The chemical problem at this site on TusD, a sulfurtransferase from insect endosymbionts, is to cover two kinds of surface at once. A largely nonpolar helix lies beside a strand whose backbone offers hydrogen bonds, so a binder must bury greasy side chains without stranding polar groups. The binder here was a nanobody, numbered sequentially along its chain. All structures and binding outcomes below were computed, not measured.

Target: MILNYCMMVNSPAYGKQQTKTALQFAKTLLKCNHHINTIFFYQDGVTNANCLHTSASDEINIVLAWCQLAQKFKIKLNICVSASIRRGIINTEQTKLFNIKNTSSGNIQPDFNLVGLGSFAQELFICNRFIQF

Starting nanobody: QVQLQESGGGLVQAGGSLRLSCAASGIDFRNNLSAWYRQTPGKQRERIAIILLGGVSAYVDSVKGRFTISRDDAKNTMYLQMNSLIPEDTAVYYCNLEEGKPGRFGEFWGRGTQVTVSS

Predicted structure:
């Protein structure tokens, strides 16, 4: 049976194992021919969309790993707009809208989309399973 | 052991209100996806309202504006306030809790409570 998953990632890109576990879980689901409709990054999880992260030479670049997975399997990568703003994860339009003077552009990896939690809640009606990290 | 216990069902006149409750033991509503479902005879069980860990709720169109899902985390109890009831709302209503963590997936159901809306 093929299942449609919605994933929520609350854990930051680095500093905790939960995000690495989430990435491996997503890869395993896709190898098993299940579908992931959306990966929603919430709370500290919005840091997974920060394109300014660099990884050590012996570490996975988590941000790029999410992007490669999503592009290959057409997965929506959504980040919570309020959690992102609060954590300094913004796009170019927001730098202008909020009159942020220390940067001319934002730091959101282009593959990620800003959405509200309400939009994600509506998606849960069409997912078979919801998994959190 | 996880248990979900619904209460508050019964017979009500069209236009009336009811409040359903679901008390949980062995698992918390906080930090999990919680929902109310309903089922009419001969149809599949329908998810009608959900509440997320942040308190954000969503509803199917047929109940928007009439039903309100809520949660009291201190009592570990979920509620469904049903207003402006119509005969089409007649169904068995089920409490549902979905635990979706790495290595721990579980879907838990109450026994259901009958709601009957008379014309």
């Amino acid at each position: 049976m093929i299942l449609n998953y919605c994933m929520m990632v609350n854990s930051p890109a680095y500093g905790k194992q939960q995000t690495k576990t989430a990435l491996q879980f997503a890869k395993t689901l896709l190898k098993c021919n299940h579908h992931i409709n959306t990966i929603f990054f919430y709370q500290d999880g919005v840091t997974n969309a920060n394109c300014l992260h660099t990884s050590a030479s012996d570490e996975i670049n988590i941000v790029l790993a999410w992007c490669q997975l999503a592009q290959k399997f057409k997965i929506k990568l959504n980040i919570c707009v309020s959690a992102s703003i609060r954590r300094g994860i913004i796009n170019t339009e927001q730098t202008k809208l909020f009159n942020i003077k220390n940067t001319s552009s934002g730091n959101i990896q282009p593959d990620f989309n800003l959405v509200g939690l309400g939009s994600f809640a509506q998606e849960l009606f069409i997912c078979n399973r919801f998994i959190q990290f | 052991q996880v248990q979900l216990q619904e209460s508050g069902g019964g017979l009500v006149q069209a236009g009336g209100s009811l409040r359903l409750s679901c008390a949980a033991s062995g698992i918390d509503f906080r930090n999990n996806l919680s929902a109310w479902y309903r089922q009419t005879p001969g149809k599949q069980r329908e998810r009608i309202a959900i509440i997320l860990l942040g308190g954000v709720s969503a509803y199917v169109d047929s109940v928007k504006g009439r039903f309100t899902i809520s949660r009291d985390d201190a009592k570990n109890t979920m509620y469904l306030q049903m207003n402006s009831l119509i005969p089409e709302d007649t169904a068995v209503y089920y409490c549902n809790l979905e635990e979706g963590k790495p290595g721990r997936f579980g879907e838990f159901w109450g026994r259901g409570t009958q709601v009957t809306v008379s014309s």

At the start, the binder's CDR2 and nearby framework covered the target helix from Leu117 to Phe125, while CDR3 ran along the strand from Arg129 to Phe133. Each trial was compared with the parent sequence, the best design up to that point.

## Trial 1: CDR3

F105P left predicted affinity about the same, and the parent sequence was kept. The binder's Phe105 had rested against target Arg129 and Ile131, whereas proline made no lasting contact. New contacts elsewhere, including binder Leu52 with target Phe120, may have offset the loss.

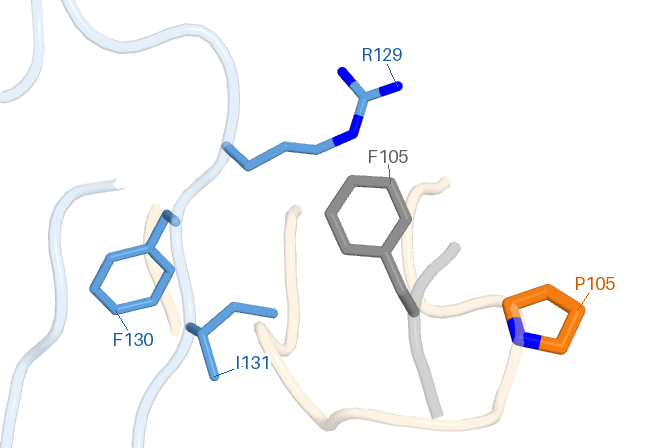
F105P beside target Arg129, Phe130 and Ile131, with the old side chain gray, the new one orange and target residues blue. Dashes in these pictures mark polar contacts in a single prediction; the text goes by what most predictions agree on, which may be fewer bonds.

## Trial 2: CDR2 and CDR3

With I50Y/F105E, predicted affinity fell sharply, and the pair was discarded. The binder's Ile50 had nestled against target Ala121, Leu124 and Phe125; the variant could not be placed reliably. Tyrosine may have crowded the helix, or glutamate may have suited nonpolar Ile131 poorly.

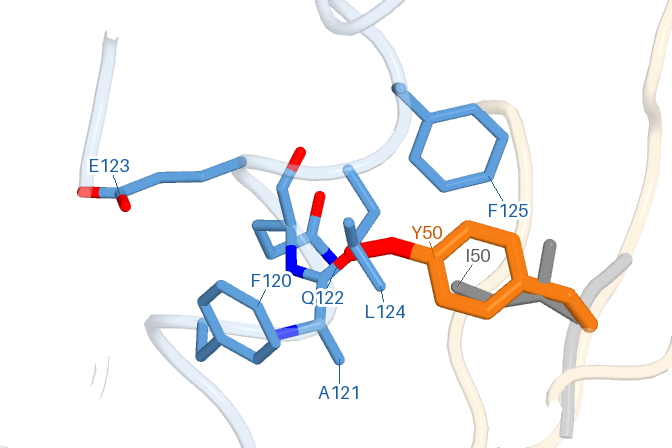
I50Y near target Ala121, Leu124 and Phe125.

## Trial 3: CDR2

L52R gave a much poorer predicted binder and was dropped. The binder's Leu52 had lain against target Leu117, Ala121 and Leu124. With arginine, no dependable binding mode emerged, probably because burying a long, charged side chain among hydrocarbons is costly.

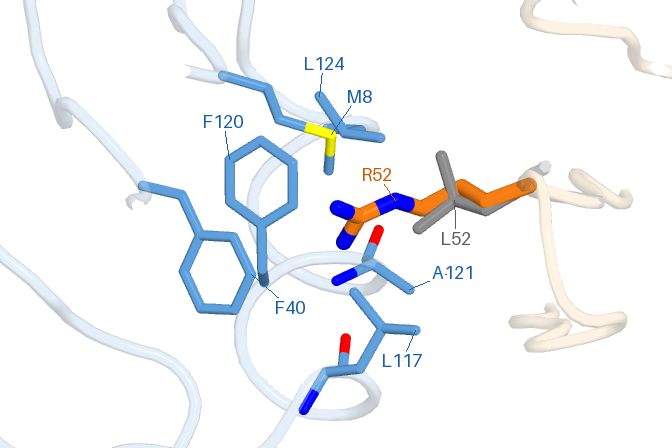
L52R laid onto the earlier design's pose, near target Leu117, Ala121 and Leu124.

## Trial 4: CDR2

G54D barely changed predicted affinity and was not adopted. The binder's Gly54 had no persistent contact, while aspartate formed a hydrogen bond to target Tyr42. Such a bond may only repay the cost of taking both partners out of water.

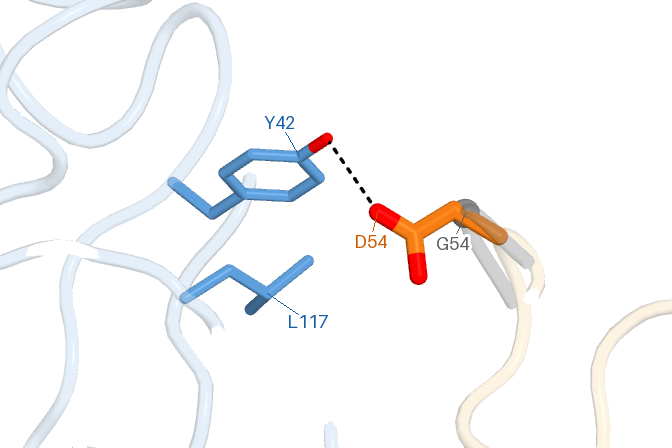
G54D beside target Tyr42 and Leu117.

## Trial 5: CDR2 and CDR3

Predicted affinity rose greatly with L53H/P102G, which became the parent sequence. The binder's Leu53 had only grazed the target, but histidine settled against Met8, Tyr42 and Phe130 and hydrogen-bonded to Gln132. A flat ring with polar nitrogens suits such mixed surroundings.

Binder Gly102 gave up proline's contacts with target Thr21 and Phe133 for a backbone-to-backbone hydrogen bond with Gln132; unlike proline, glycine is flexible and has an amide hydrogen to donate. The binder's Leu52 also reached target Phe120 and Phe130. Neither mutation was tested alone, so the gain belonged to the pair.

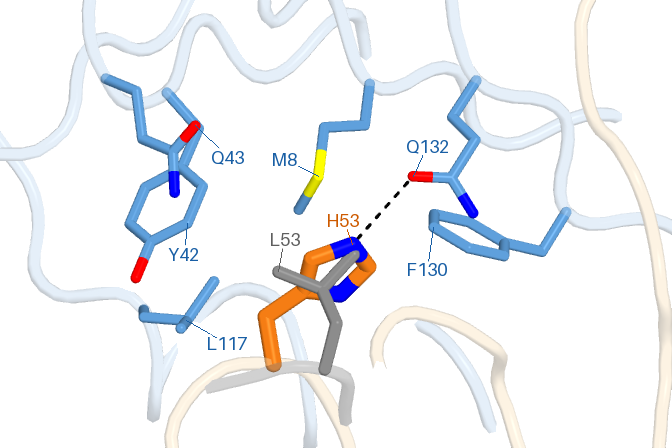
L53H among target Met8, Tyr42, Phe130 and Gln132.

## Trial 6: CDR3

F105M decreased predicted affinity steeply and was rejected. Where phenylalanine had covered target Arg129 and Ile131, methionine merely brushed Ile131, and binder Leu52 and His53 lost touch with target Phe130. A flexible chain may have steadied the interface less well than a ring. Proline had been tolerated here, though in a different parent sequence and with compensating contacts.

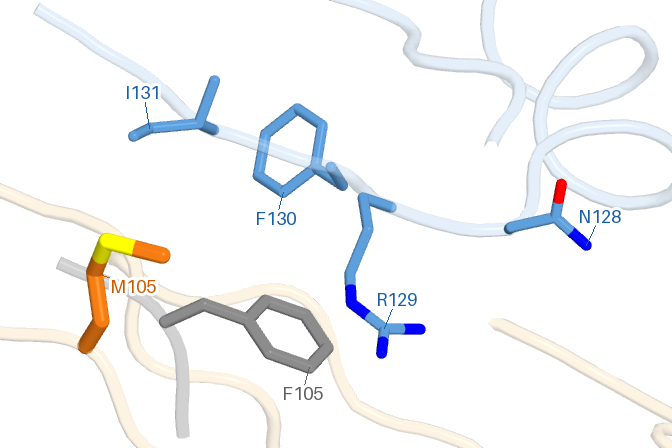
F105M beside target Arg129, Phe130 and Ile131.

## Trial 7: CDR2 and CDR3

I50T/L52F/F105L was a far poorer predicted binder, so the parent sequence stood. Its position on the target was uncertain. It changed the polarity or shape of the binder's helix contacts at 50 and 52 while removing the ring beside target Arg129 and Ile131, and any of these could have mattered.

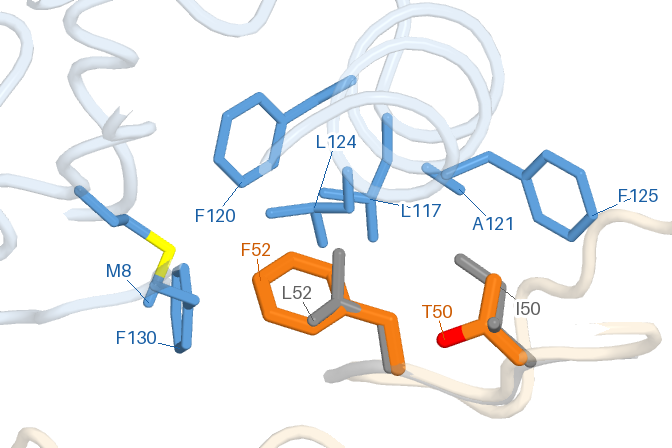
L52F and I50T near target Leu117, Phe120, Ala121, Leu124 and Phe125.

## Trial 8: CDR1 and CDR3

Predicted affinity held roughly steady with N31E/K101W/R104E, which was not retained. Binder residue 31 kept its hydrogen bond to target Gln132, a backbone interaction needing no particular side chain, and residue 104 still only skimmed Ile131. Trp101 leaned on target Gln132 and Phe133, where lysine had hardly reached, but binder His53 lost contact with Phe130, perhaps cancelling any benefit.

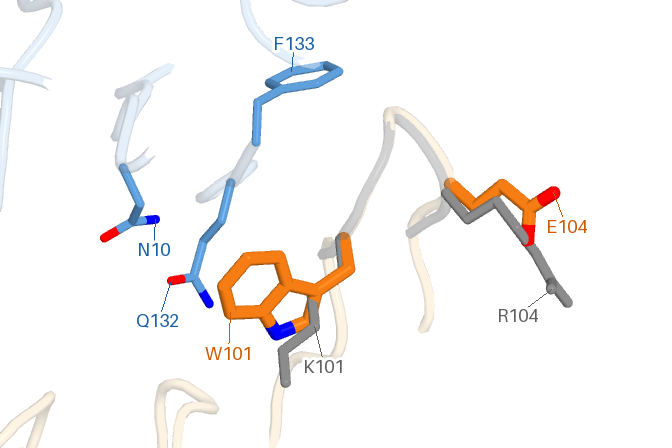
K101W and R104E, with target Asn10, Gln132 and Phe133.

## Trial 9: CDR3

F105W increased predicted affinity and entered the parent sequence. Tryptophan touched the same target residues as phenylalanine, Arg129 and Ile131, so new partners did not explain the gain. Its broader ring plausibly covered them better, as aromatic faces suit both arginine's flat, charged end and isoleucine's hydrocarbon.

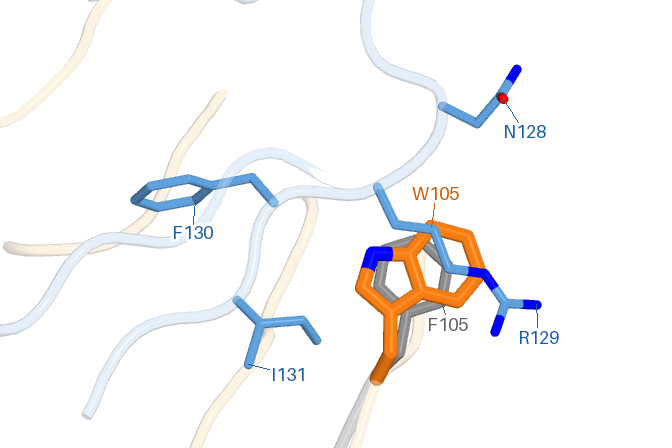
F105W beside target Arg129, Phe130 and Ile131.

## Trial 10: CDR2

L52I/G54E/V56A made a better predicted binder, and all three mutations were carried forward. The binder's Ile52 kept target Ala121 and Leu124 but gave up Leu117, Phe120 and Phe130. Glu54, unlike glycine, hydrogen-bonded to target Tyr42 and lay against Leu117, which Ala56 still touched as valine had. Binder Tyr59 lost a backbone hydrogen bond to target Gln122. Glutamate's reach may have complemented the more compact residues nearby, but no mutation could be credited individually.

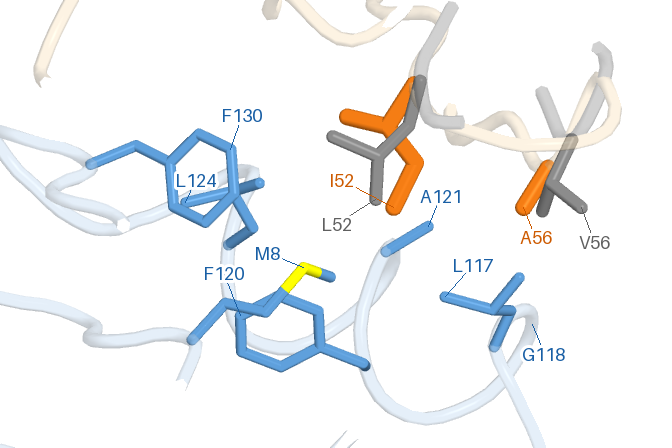
L52I and V56A near target Leu117, Phe120, Ala121 and Leu124.

## Trial 11: CDR2

I52N/A58P brought a large decrease in predicted affinity and was set aside. No trustworthy complex was modelled. Asparagine put a polar amide where isoleucine had met target Ala121 and Leu124, while proline may have distorted the backbone where binder Ala58 had met Ala121, Gln122 and Phe125.

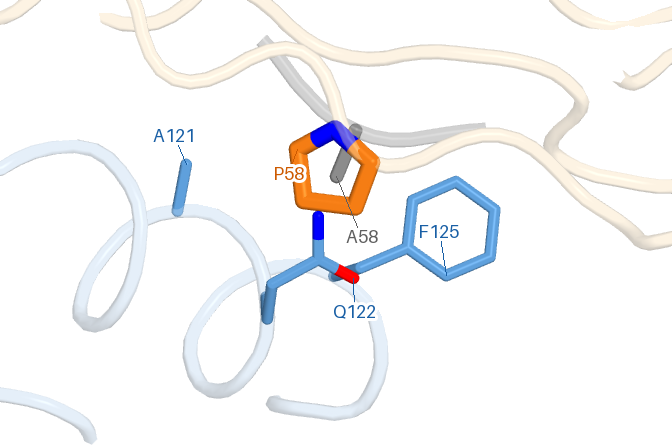
A58P laid onto the earlier design's pose, beside target Ala121, Gln122 and Phe125.

## Trial 12: CDR2 and CDR3

Predicted affinity fell a long way with Y59M/W105L, which was discarded. Binder residue 59 remained at the fringe of target Phe125, and Leu105 still reached Arg129 and Ile131. However, binder Ile52 parted from target Leu124, and binder Glu98 lost its hydrogen bond to the Phe130 backbone. Losing the ring at 105 was the likelier cause, though it was not isolated.

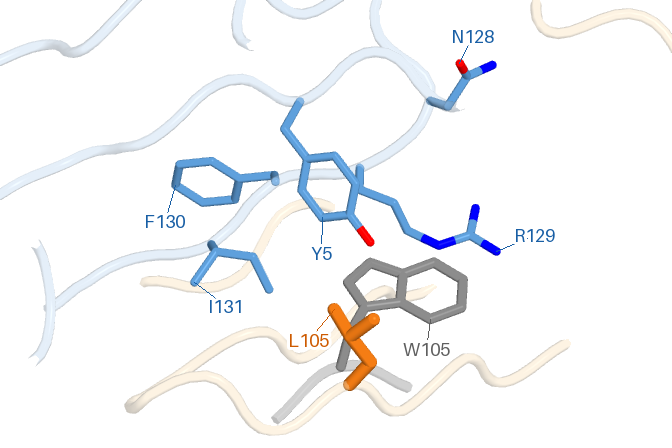
W105L beside target Arg129, Phe130 and Ile131.

## Trial 13: CDR2

S57V/A58S made little difference to predicted affinity, and the parent sequence stayed. Like the serine before it, binder Val57 scarcely met the helix. Ser58 kept alanine's contacts with target Ala121 and Phe125 but not Gln122, suggesting that another small residue could fit here.

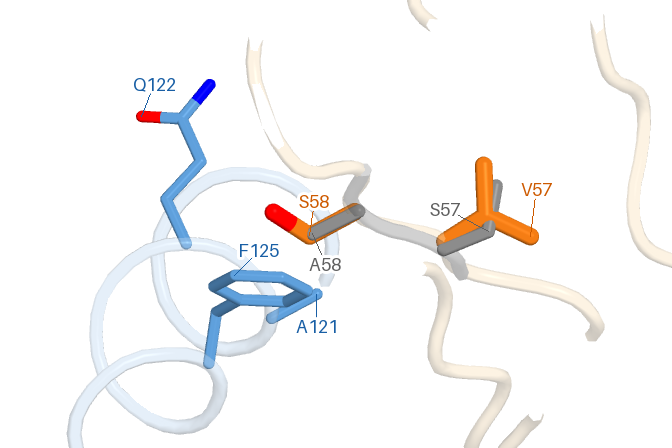
A58S and S57V near target Ala121, Gln122 and Phe125.

## Trial 14: CDR2

Y59W was neither a better nor a poorer predicted binder and was not kept. Both rings only grazed target Phe125, so the extra bulk apparently buried little new surface.

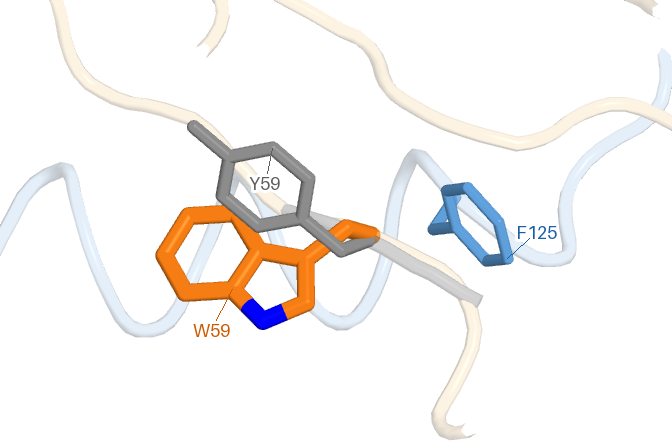
Y59W near target Phe125.

## Trial 15: CDR2 and CDR3

With S57I/W105V, predicted affinity decreased markedly, and the pair was rejected. Binder Ile57 stayed peripheral, while Val105 lost tryptophan's hold on target Arg129 and Ile131. Binder Leu33, Ile52 and His53 also slipped from target Leu124, Ala121 and Phe130, respectively. Valine may have been too short to anchor this end, although Ile57 could have contributed.

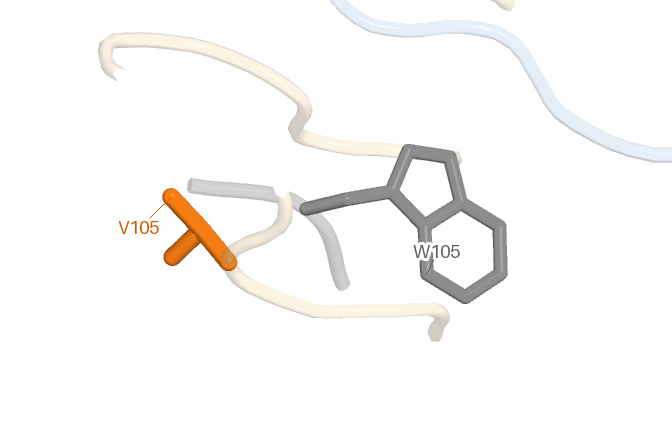
W105V with the old binder laid onto the new pose, and no target residue close enough to be drawn.

## Trial 16: CDR2 and CDR3

I52Q/G100Y/K101A sent predicted affinity down sharply and was dropped. The variant had no convincing placement. Glutamine brought polarity to the spot facing target Ala121 and Leu124, and tyrosine may have disturbed the backbone pairing of binder Gly100 with target Gln132. Binder Lys101 had contributed little contact, but the three effects could not be separated.

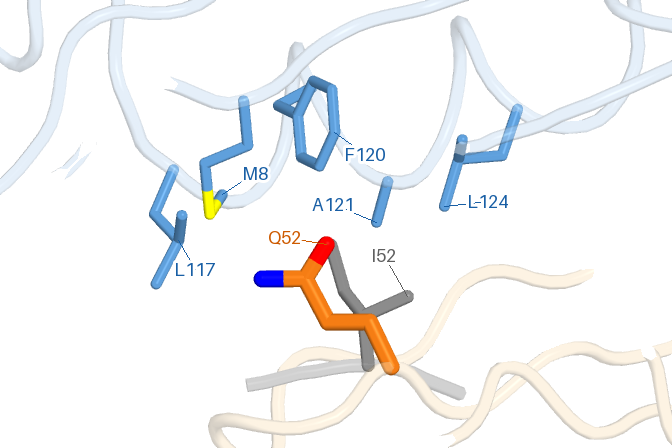
I52Q near target Leu117, Ala121 and Leu124.

## What the target asks of a binder

The best design came from trial 10 and carried L52I/L53H/G54E/V56A/P102G/F105W. It was a far better predicted binder than the start, with a confidently modelled interface.

Final nanobody: QVQLQESGGGLVQAGGSLRLSCAASGIDFRNNLSAWYRQTPGKQRERIAIIIHEGASAYVDSVKGRFTISRDDAKNTMYLQMNSLIPEDTAVYYCNLEEGKGGRWGEFWGRGTQVTVSS

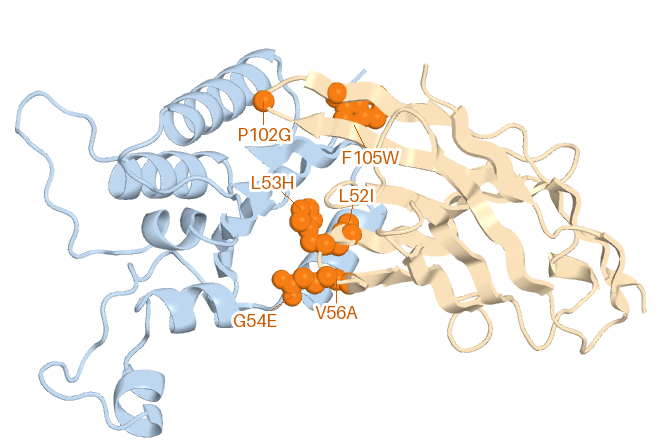
The final complex, with the target pale blue, the binder pale orange and side chains that differ from the start shown as orange spheres.

On the target helix, the predictions favor aliphatic side chains at binder positions 50 and 52 against Ala121 and Leu124, with a small residue at 58. Binder Leu33, Arg47 and Val60, never varied, completed this cover, with Arg47 hydrogen-bonding to the target backbone. Near target Tyr42 and Gln132, the favored design offered the polar side chains of His53 and Glu54, each introduced alongside other mutations.

Along the target strand, the predictions favor a broad aromatic at binder position 105, preferably tryptophan, over Arg129 and Ile131. They also favor keeping the hydrogen bonds from binder Glu98 to the Phe130 backbone and from the backbones of binder Asn31, Gly100 and Gly102 to Gln132. They argue against charge at 52 and, less directly, against other polar residues there or swapping the ring at 105 for an open-chain side chain. Extra bulk at the peripheral positions 57 and 59 brought no predicted benefit.